Scientist: The target is a pyridoxamine 5'-phosphate oxidase-like protein from Kineococcus.

Target sequence: MGTAEEIGTAECKELLASRNLGVIAYTEHALPAIRTVNYVVDGDEVLIRTTADSIFARAVANATVALNVHVVDVDQRSGWSVTAVGRARLLPAEQSQALSGKLGTWAPEDSGQVLHLRLQKLTGRRMRAGAAQLAPDQELLLA

Starting nanobody, numbered sequentially: DVQLVESGGGLVQPGGSLRLSCAASESTFGLYIMAWYRQGPGEQRELVAVILTRGNTNYADSVKGRFTISRDNAKNMVYLLMSNLRPEDTAVYYCNRLLRSPWGQGTQVTVSS

Predicted structure:
């Protein structure tokens, strides 16, 4: 990895708020699991749309989970990654219904269940290809 | 912690219009999902309109097509433009985060001939 710079908390929130699709890491039956989710930022909190199948919701309810959002440019070997760790719970039905169909989705319409993730830790890294890392490798190969 | 102040209520005839305003004290206001609620006489408080951080909106069926929620994040303001008002819209209107904070005093809207 070339250079990696920490992103301050305020910028992490801005980056998180700029997207609506991320990856949630959680524990299911004592094993790590990962799922792509749609989300929306609300202050220091994140709302996650879930499917009608509540197995995921039951696995994460009252549990600590991690949401990762990132952008990668493979050709430029650059990008950023923000990880939000927090405790998840199900929103009350009225609030979930108010958000139904408005969170954006890459999946078929769900039951309208929404998970609330209260952020406990927000970290971010910005990555750029190092000039020294690229130039010496290219120079040595040509020589 | 967000402190919210509602204003713009009043007495209006059926078919009239009002614009409610909600002033927030928090500089990170633009990151909050905001909502308008109302409570009519003898009724429970009900959600009327929602505006997401990215600007998408949703409305209760009873007001859809007549009410418009909007926001001005530079001014920390949320608005509710109410058109074609009906007597059943009579209520105290409250602005809040969707994931509730303490309620403000609200602003009274009365629709009567």
């Amino acid at each position: 990895m070339g250079t990696a710079e920490e992103i301050g908390t305020a910028e992490c929130k801005e980056l998180l708020a700029s997207r609506n699709l991320g990856v949630i890491a959680y524990t299911e039956h004592a094993l790590p699991a990962i799922r792509t989710v749609n989300y929306v930022v609300d202050g220091d909190e994140v709302l996650i749309r879930t499917t009608a199948d509540s197995i995921f919701a039951r696995a994460v309810a009252n549990a600590t989970v991690a949401l990762n959002v990132h952008v990668v440019d493979v050709d430029q070997r650059s990008g950023w990654s923000v990880t939000a760790v927090g405790r998840a719970r199900l929103l009350p039905a009225e609030q979930s219904q108010a958000l139904s169909g408005k969170l954006g989705t890459w999946a078929p319409e769900d039951s309208g269940q929404v998970l609330h993730l209260r952020l406990q830790k927000l970290t971010g890294r910005r990555m750029r290809a190092g000039a020294a890392q690229l130039a010496p490798d290219q120079e040595l190969l040509l020589a | 912690d967000v402190q919210l102040v509602e204003s713009g209520g009043g007495l209006v005839q059926p078919g009239g219009s009002l614009r409610l305003s909600c002033a927030a004290s928090e500089s990170t206001f633009g990151l909050y999902i905001m909502a308008w609620y109302r409570q009519g006489p003898g009724e429970q408080r009900e959600l009327v309109a929602v505006i997401l951080t990215r600007g998408n909106t949703n409305y209760a069926d009873s007001v859809k097509g007549r009410f418009t929620i909007s926001r001005d994040n530079a001014k920390n303001m949320v608005y509710l433009l109410m058109s074609n008002l009906r007597p059943e819209d009579t209520a105290v209107y409250y602005c809040n985060r969707l994931l509730r904070s303490p309620w403000g005093q609200g602003t009274q809207v009365t629709v009567s001939s």

Colleague: All structures and outcomes here are computed, and none rests on a measurement.

Scientist: Does changing the binder's Thr53 to Asp, in CDR2, help or hurt?

Colleague: It is predicted to hurt, so the starting design remains the running best. Neither has a reliable docking position, so contacts cannot say why.

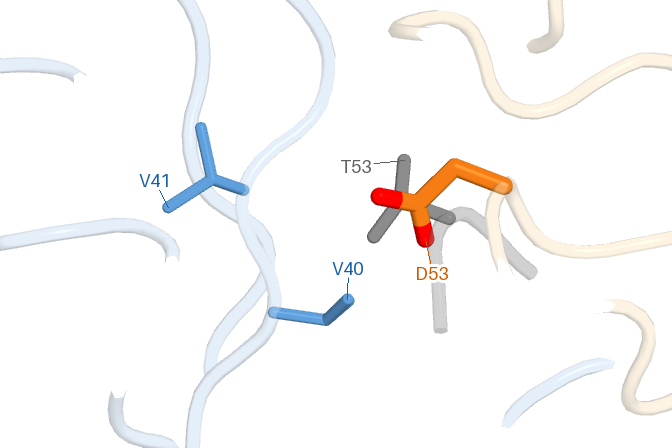
Binder Thr53 to Asp near target Val40 and Val41, with the old side chain gray, the new one orange and target residues blue. In every panel, a dashed line is a polar contact in that particular model; some don't hold up in repeat predictions, and the text doesn't count them.

Scientist: Is Leu31 to Val, in CDR1, enhancing, neutral or detrimental?

Colleague: Neutral in the predictions, and it is not kept. With this smaller hydrophobic side chain, the binder's placement is still uncertain.

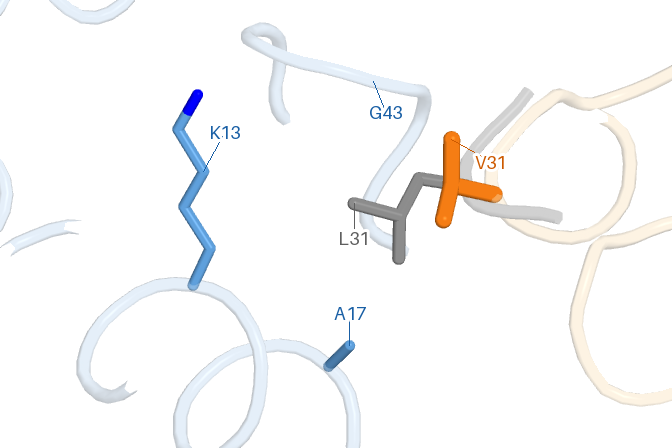
Binder Leu31 to Val near target Lys13, Ala17 and Gly43.

Scientist: Is Leu31 to Phe together with Ile33 to Asn, both in CDR1, likely to harm binding?

Colleague: Yes, the pair is predicted to be harmful and is dropped. There is still no dependable pose, and the two effects cannot be separated.

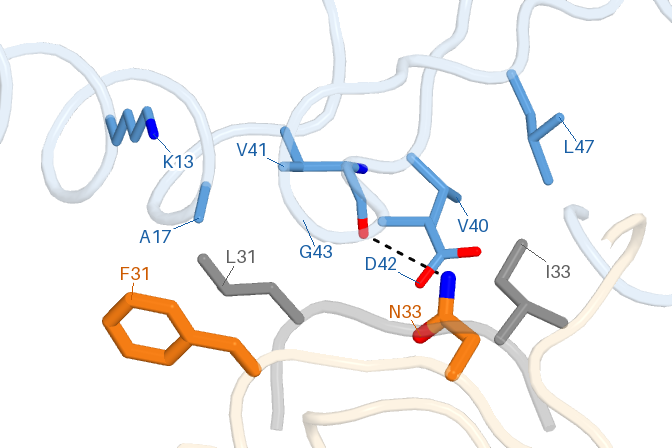
Binder Leu31 to Phe and Ile33 to Asn near target Lys13, Ala17, Val40 to Gly43, and Leu47.

Scientist: What happens with Thr53 to Asn?

Colleague: Predicted binding improves, making this the running best. A defined pose emerges, with Asn53 hydrogen bonding to the backbone of the target's Val41. The amide can donate a hydrogen bond, which charged Asp cannot, and that may be why the similarly shaped residues fare differently.

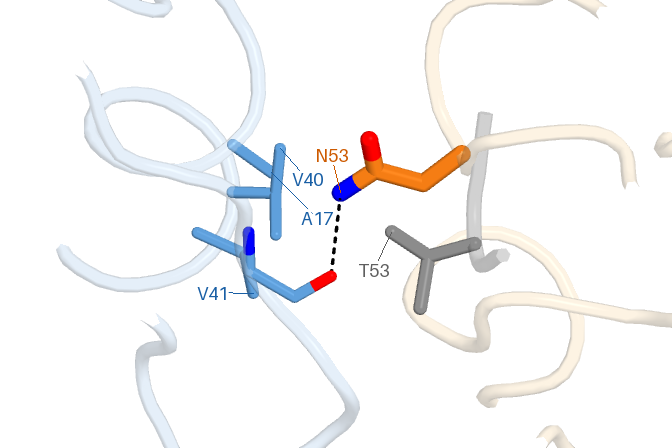
Binder Thr53 to Asn near target Ala17, Val40 and Val41.

Scientist: Is Gly30 to Arg, in CDR1, likely to hurt the interaction?

Colleague: No, it is expected to help, and it carries forward. Glycine has no lasting contact with the target, whereas arginine lies against Glu14 on a target helix and forms a salt bridge with it. Reaching that negative charge probably accounts for the gain.

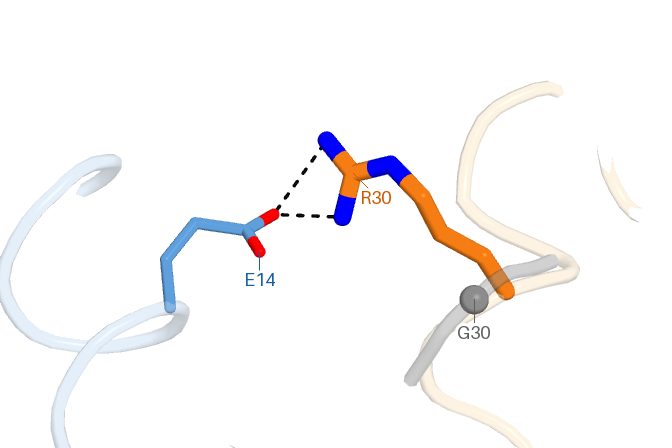
Binder Gly30 to Arg beside target Glu14.

Scientist: Does a design with Asn53 to Tyr and, in CDR3, Arg100 to Asn bind more poorly than the running best?

Colleague: Yes, according to the predictions, so it is set aside. Asn53 only grazes the target's Ala17 and Val41, while Arg100 forms salt bridges with its Asp42 and Glu45. Neither replacement holds a contact, and the binder shifts. Its Ile33 leaves target Val40, its Val50 leaves Lys102, and its Asn58 loses a hydrogen bond to the Gly101 backbone. Either change could be responsible.

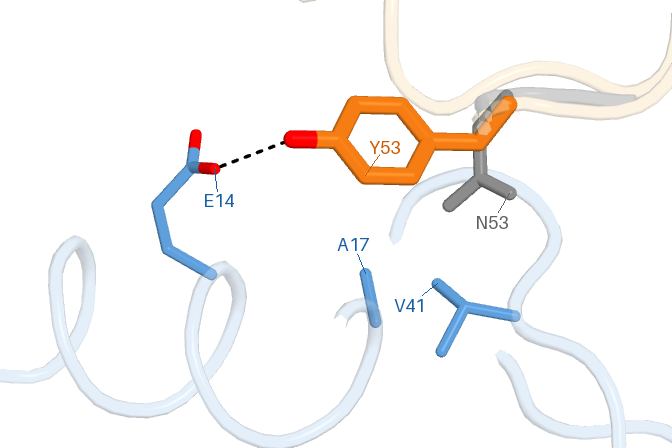
Binder Asn53 to Tyr near target Glu14, Ala17 and Val41.

Scientist: Does Asn53 to Tyr alone help or hurt?

Colleague: It hurts predicted binding, so Asn stays. Tyrosine replaces those light contacts with a hydrogen bond to the target's Glu14 and packing against Ala17. The binder's Ile33 also gains target Val41, but its Val50 loses Lys102. Perhaps the ring's bulk disturbs the fit elsewhere, though the contacts do not clearly explain the drop.

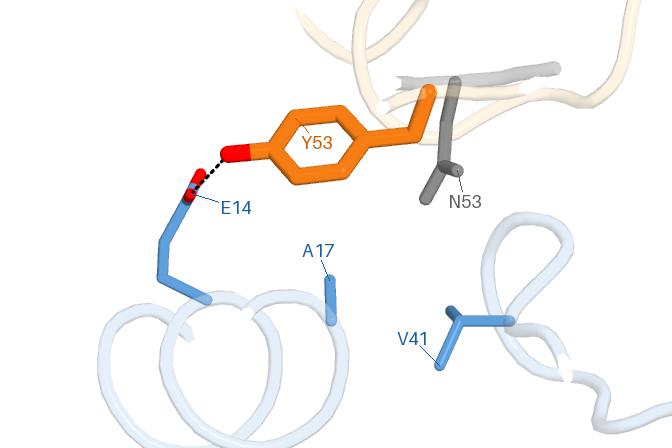
Binder Asn53 to Tyr alone, near target Glu14, Ala17 and Val41.

Scientist: How would you classify Leu31 to Phe by itself?

Colleague: As enhancing in the model, and it becomes the running best. Leucine rests on the target's Lys13 and shares a backbone hydrogen bond with Gly43. Phenylalanine keeps both and extends over Glu14 and Ala17, while the binder's Asn53 gains a hydrogen bond to the Ala17 backbone. The broad ring seems to cover more of the helix, since even charged residues offer nonpolar carbons to lean on.

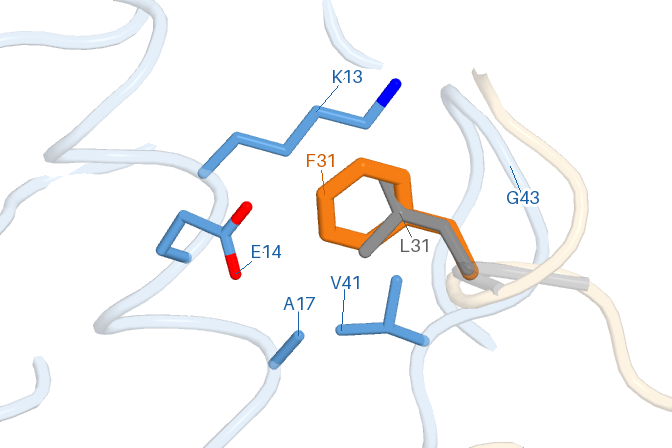
Binder Leu31 to Phe near target Lys13, Glu14, Ala17, Val41 and Gly43.

Scientist: Is combining Thr28 to Asp in CDR1 with Leu99 to Phe in CDR3 likely to be harmful?

Colleague: No, the prediction is neutral, and the pair is not adopted. Asp28 forms a salt bridge with the target's Lys13, where threonine has no stable contact. Binder residue 99 moves from the target's own Leu99 to Gln95, and the binder's framework Leu47 loses target Lys102. Gains and losses may cancel.

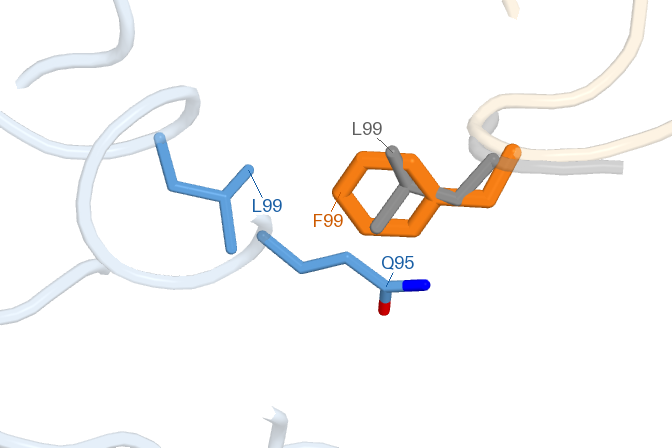
Binder Leu99 to Phe near target Gln95 and Leu99.

Scientist: What happens if we go with Val50 to Met, in CDR2?

Colleague: Predicted binding is roughly unchanged, so Val stays. Valine just brushes the target's Lys102, while the longer methionine settles against it, and the binder's Leu99 picks up target Gln95. That extra packing apparently adds little.

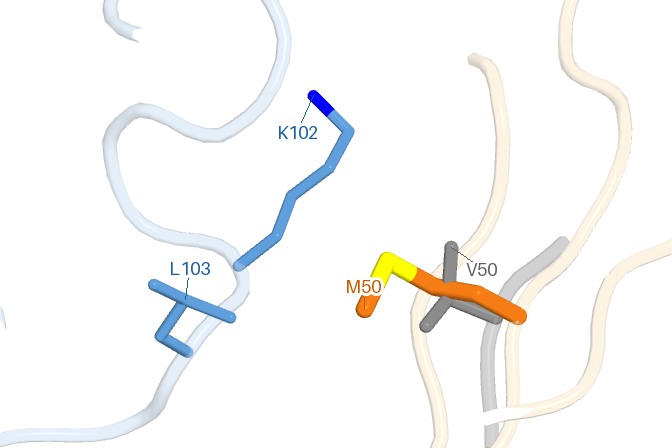
Binder Val50 to Met near target Lys102 and Leu103.

Scientist: Would the binder's Leu99 to Phe hurt on its own?

Colleague: No, the modelled interaction stays about the same, as does the running best. The ring keeps leucine's contact with target Leu99 and adds Gln95 on the same helix, but the binder's Arg54 comes away from target Ser18. Either hydrophobic side chain seems acceptable.

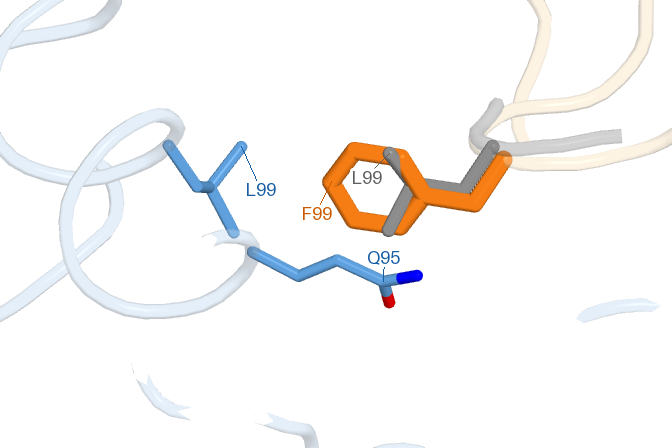
Binder Leu99 to Phe alone, near target Gln95 and Leu99.

Scientist: Does the Asn53 to Trp design bind more poorly than the running best?

Colleague: Yes, far more poorly in the predictions, and it is discarded. Asparagine hydrogen bonds to the target's Ala17 backbone and sits against Val41. Tryptophan loses both interactions and lies on Ala17 and Ser18 instead, while the binder's Arg54 loses its packing on target Arg19. Taken with tyrosine, this suggests the site suits a compact amide better than a large ring.

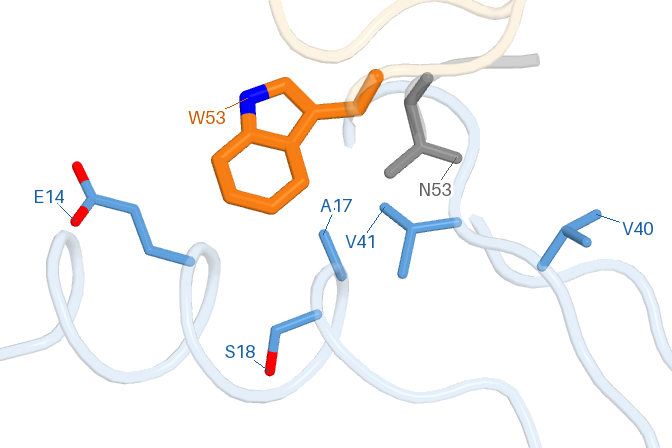
Binder Asn53 to Trp near target Glu14, Ala17, Ser18, Val40 and Val41.

Scientist: Does Leu52 to Asp, in CDR2, together with Leu99 to Phe help or hurt?

Colleague: The pair helps predicted binding, and both changes enter the running best. Leu52 touches the target's Val40 and Leu103, while Asp52 keeps only Val40. Phe99 again covers target Gln95 and Leu99. The binder's Ile33 gains target Leu47, and its Asn53 lets go of Val41. Since Phe99 alone is neutral, the gain seems to need Asp52, possibly in combination with it. The contacts offer no clear reason why a charge suits this spot.

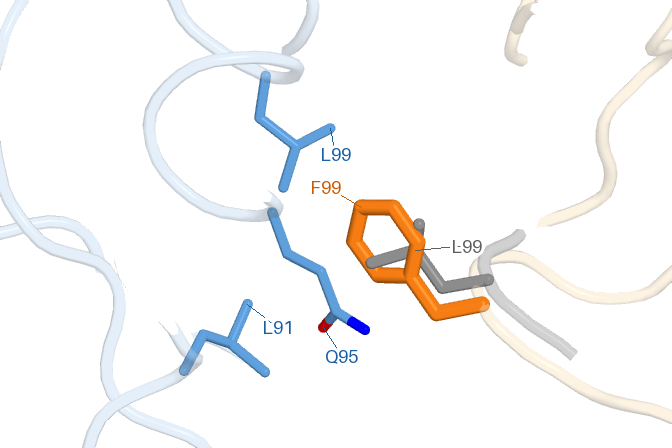
Binder Leu99 to Phe near target Leu91, Gln95 and Leu99.

Scientist: Is Ile33 to Gly with Leu98 to Met, in CDR3, enhancing, neutral or detrimental?

Colleague: Strongly detrimental in the predictions, so neither is kept. Ile33 nestles against the target's Val40, Asp42 and Leu47, and its backbone hydrogen bonds to Asp42. Leu98 rests on target Leu99. With both replaced, the binder has no reliable pose. Glycine would remove that packing and loosen the loop, but methionine may contribute too.

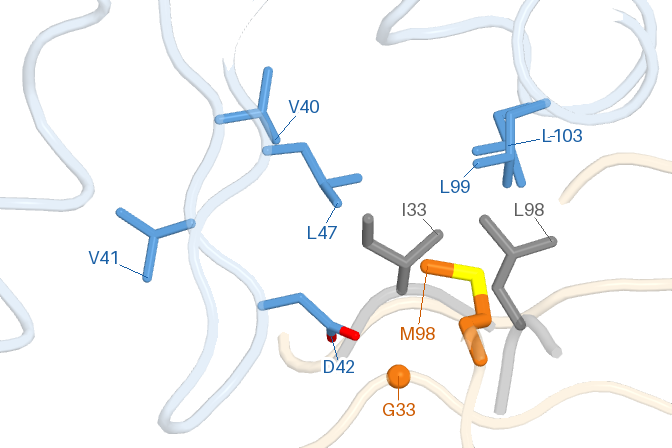
Binder Ile33 to Gly and Leu98 to Met near target Val40, Val41, Asp42, Leu47, Leu99 and Leu103.

Scientist: Is Ile33 to Arg likely to be harmful?

Colleague: Yes, predicted binding falls sharply, and Ile stays. No trustworthy pose remains. Although the target's Asp42 is nearby, a long, charged side chain probably fits badly where isoleucine meets its hydrophobic Val40 and Leu47.

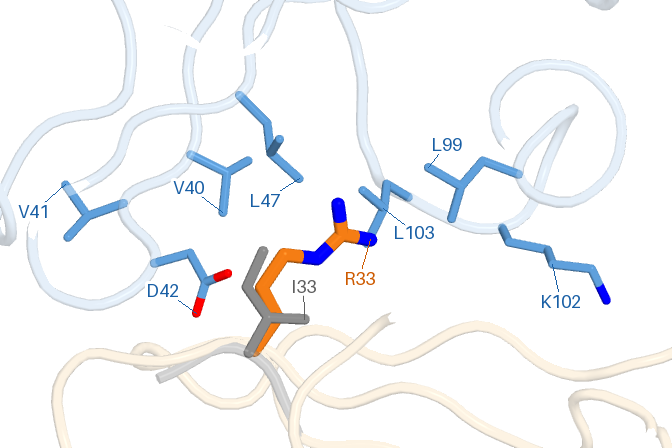
Binder Ile33 to Arg, laid onto the earlier design's pose, near target Val40, Val41, Asp42, Leu47, Leu99, Lys102 and Leu103.

Scientist: What happens with Ile33 to Asn alone?

Colleague: Predicted binding gets weaker, so the running best stands. Asparagine keeps the packing and backbone hydrogen bond with the target's Asp42, bonds to the Val41 backbone and touches Leu103, but gives up Val40 and Leu47. The binder's Tyr32 gains target Asp42, and its Leu98 gains Leu103. In CDR2, Asn53 switches its hydrogen bond from target Ala17 to Val41, Asp52 leaves target Val40, and Arg54 loses its packing on Arg19. The new contacts seem not to make up for the lost hydrophobic fit.

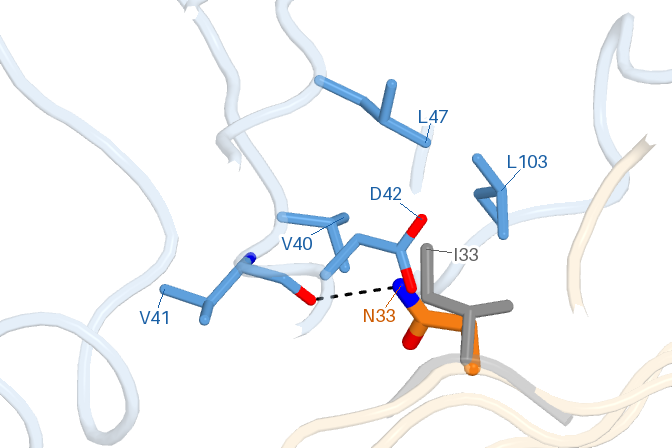
Binder Ile33 to Asn near target Val40, Val41, Asp42, Leu47 and Leu103.

Scientist: Which design is best overall?

Colleague: The one carrying Gly30 to Arg, Leu31 to Phe, Leu52 to Asp, Thr53 to Asn and Leu99 to Phe. It is predicted to bind far better than the start, with moderate confidence in the interface.

Final sequence: DVQLVESGGGLVQPGGSLRLSCAASESTFRFYIMAWYRQGPGEQRELVAVIDNRGNTNYADSVKGRFTISRDNAKNMVYLLMSNLRPEDTAVYYCNRLFRSPWGQGTQVTVSS

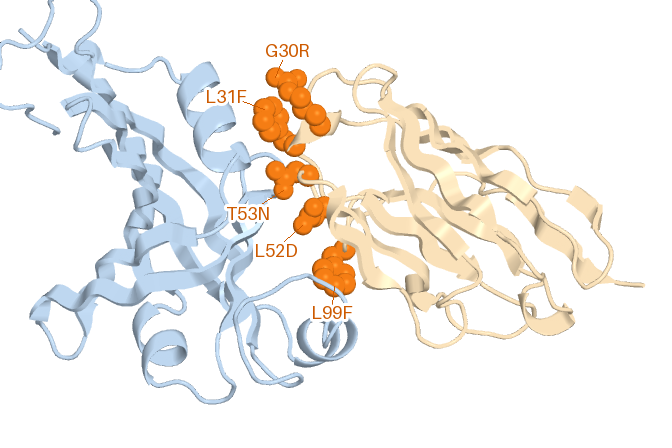
The final complex, with the target pale blue, the binder pale orange and side chains that differ from the start as orange spheres.

Scientist: What does this target want from a binder?

Colleague: The predictions favor hydrophobic Ile at binder position 33, against the target's Val40 and Leu47. They favor Arg30 and aromatic Phe31 on the helix bearing target Lys13, Glu14 and Ala17, and compact Asn53 bonding to the target's backbone. Asp52 is favored alongside Phe99, for unclear reasons.

In the final model, the binder's Arg97 pairs with target Asp42, and its Arg100 with Asp42 and Glu45. Its Leu98 and Phe99 cover target Leu99, its Arg54 meets Ser18 and Arg19, and its Leu47 and Asn58 hold Lys102. How much most of these contribute individually is untested.

The predictions argue against Arg, Asn and probably Gly at binder position 33, and against large rings or Asp at 53. Added contacts at 28, 50 or 99 bring no clear predicted gain by themselves.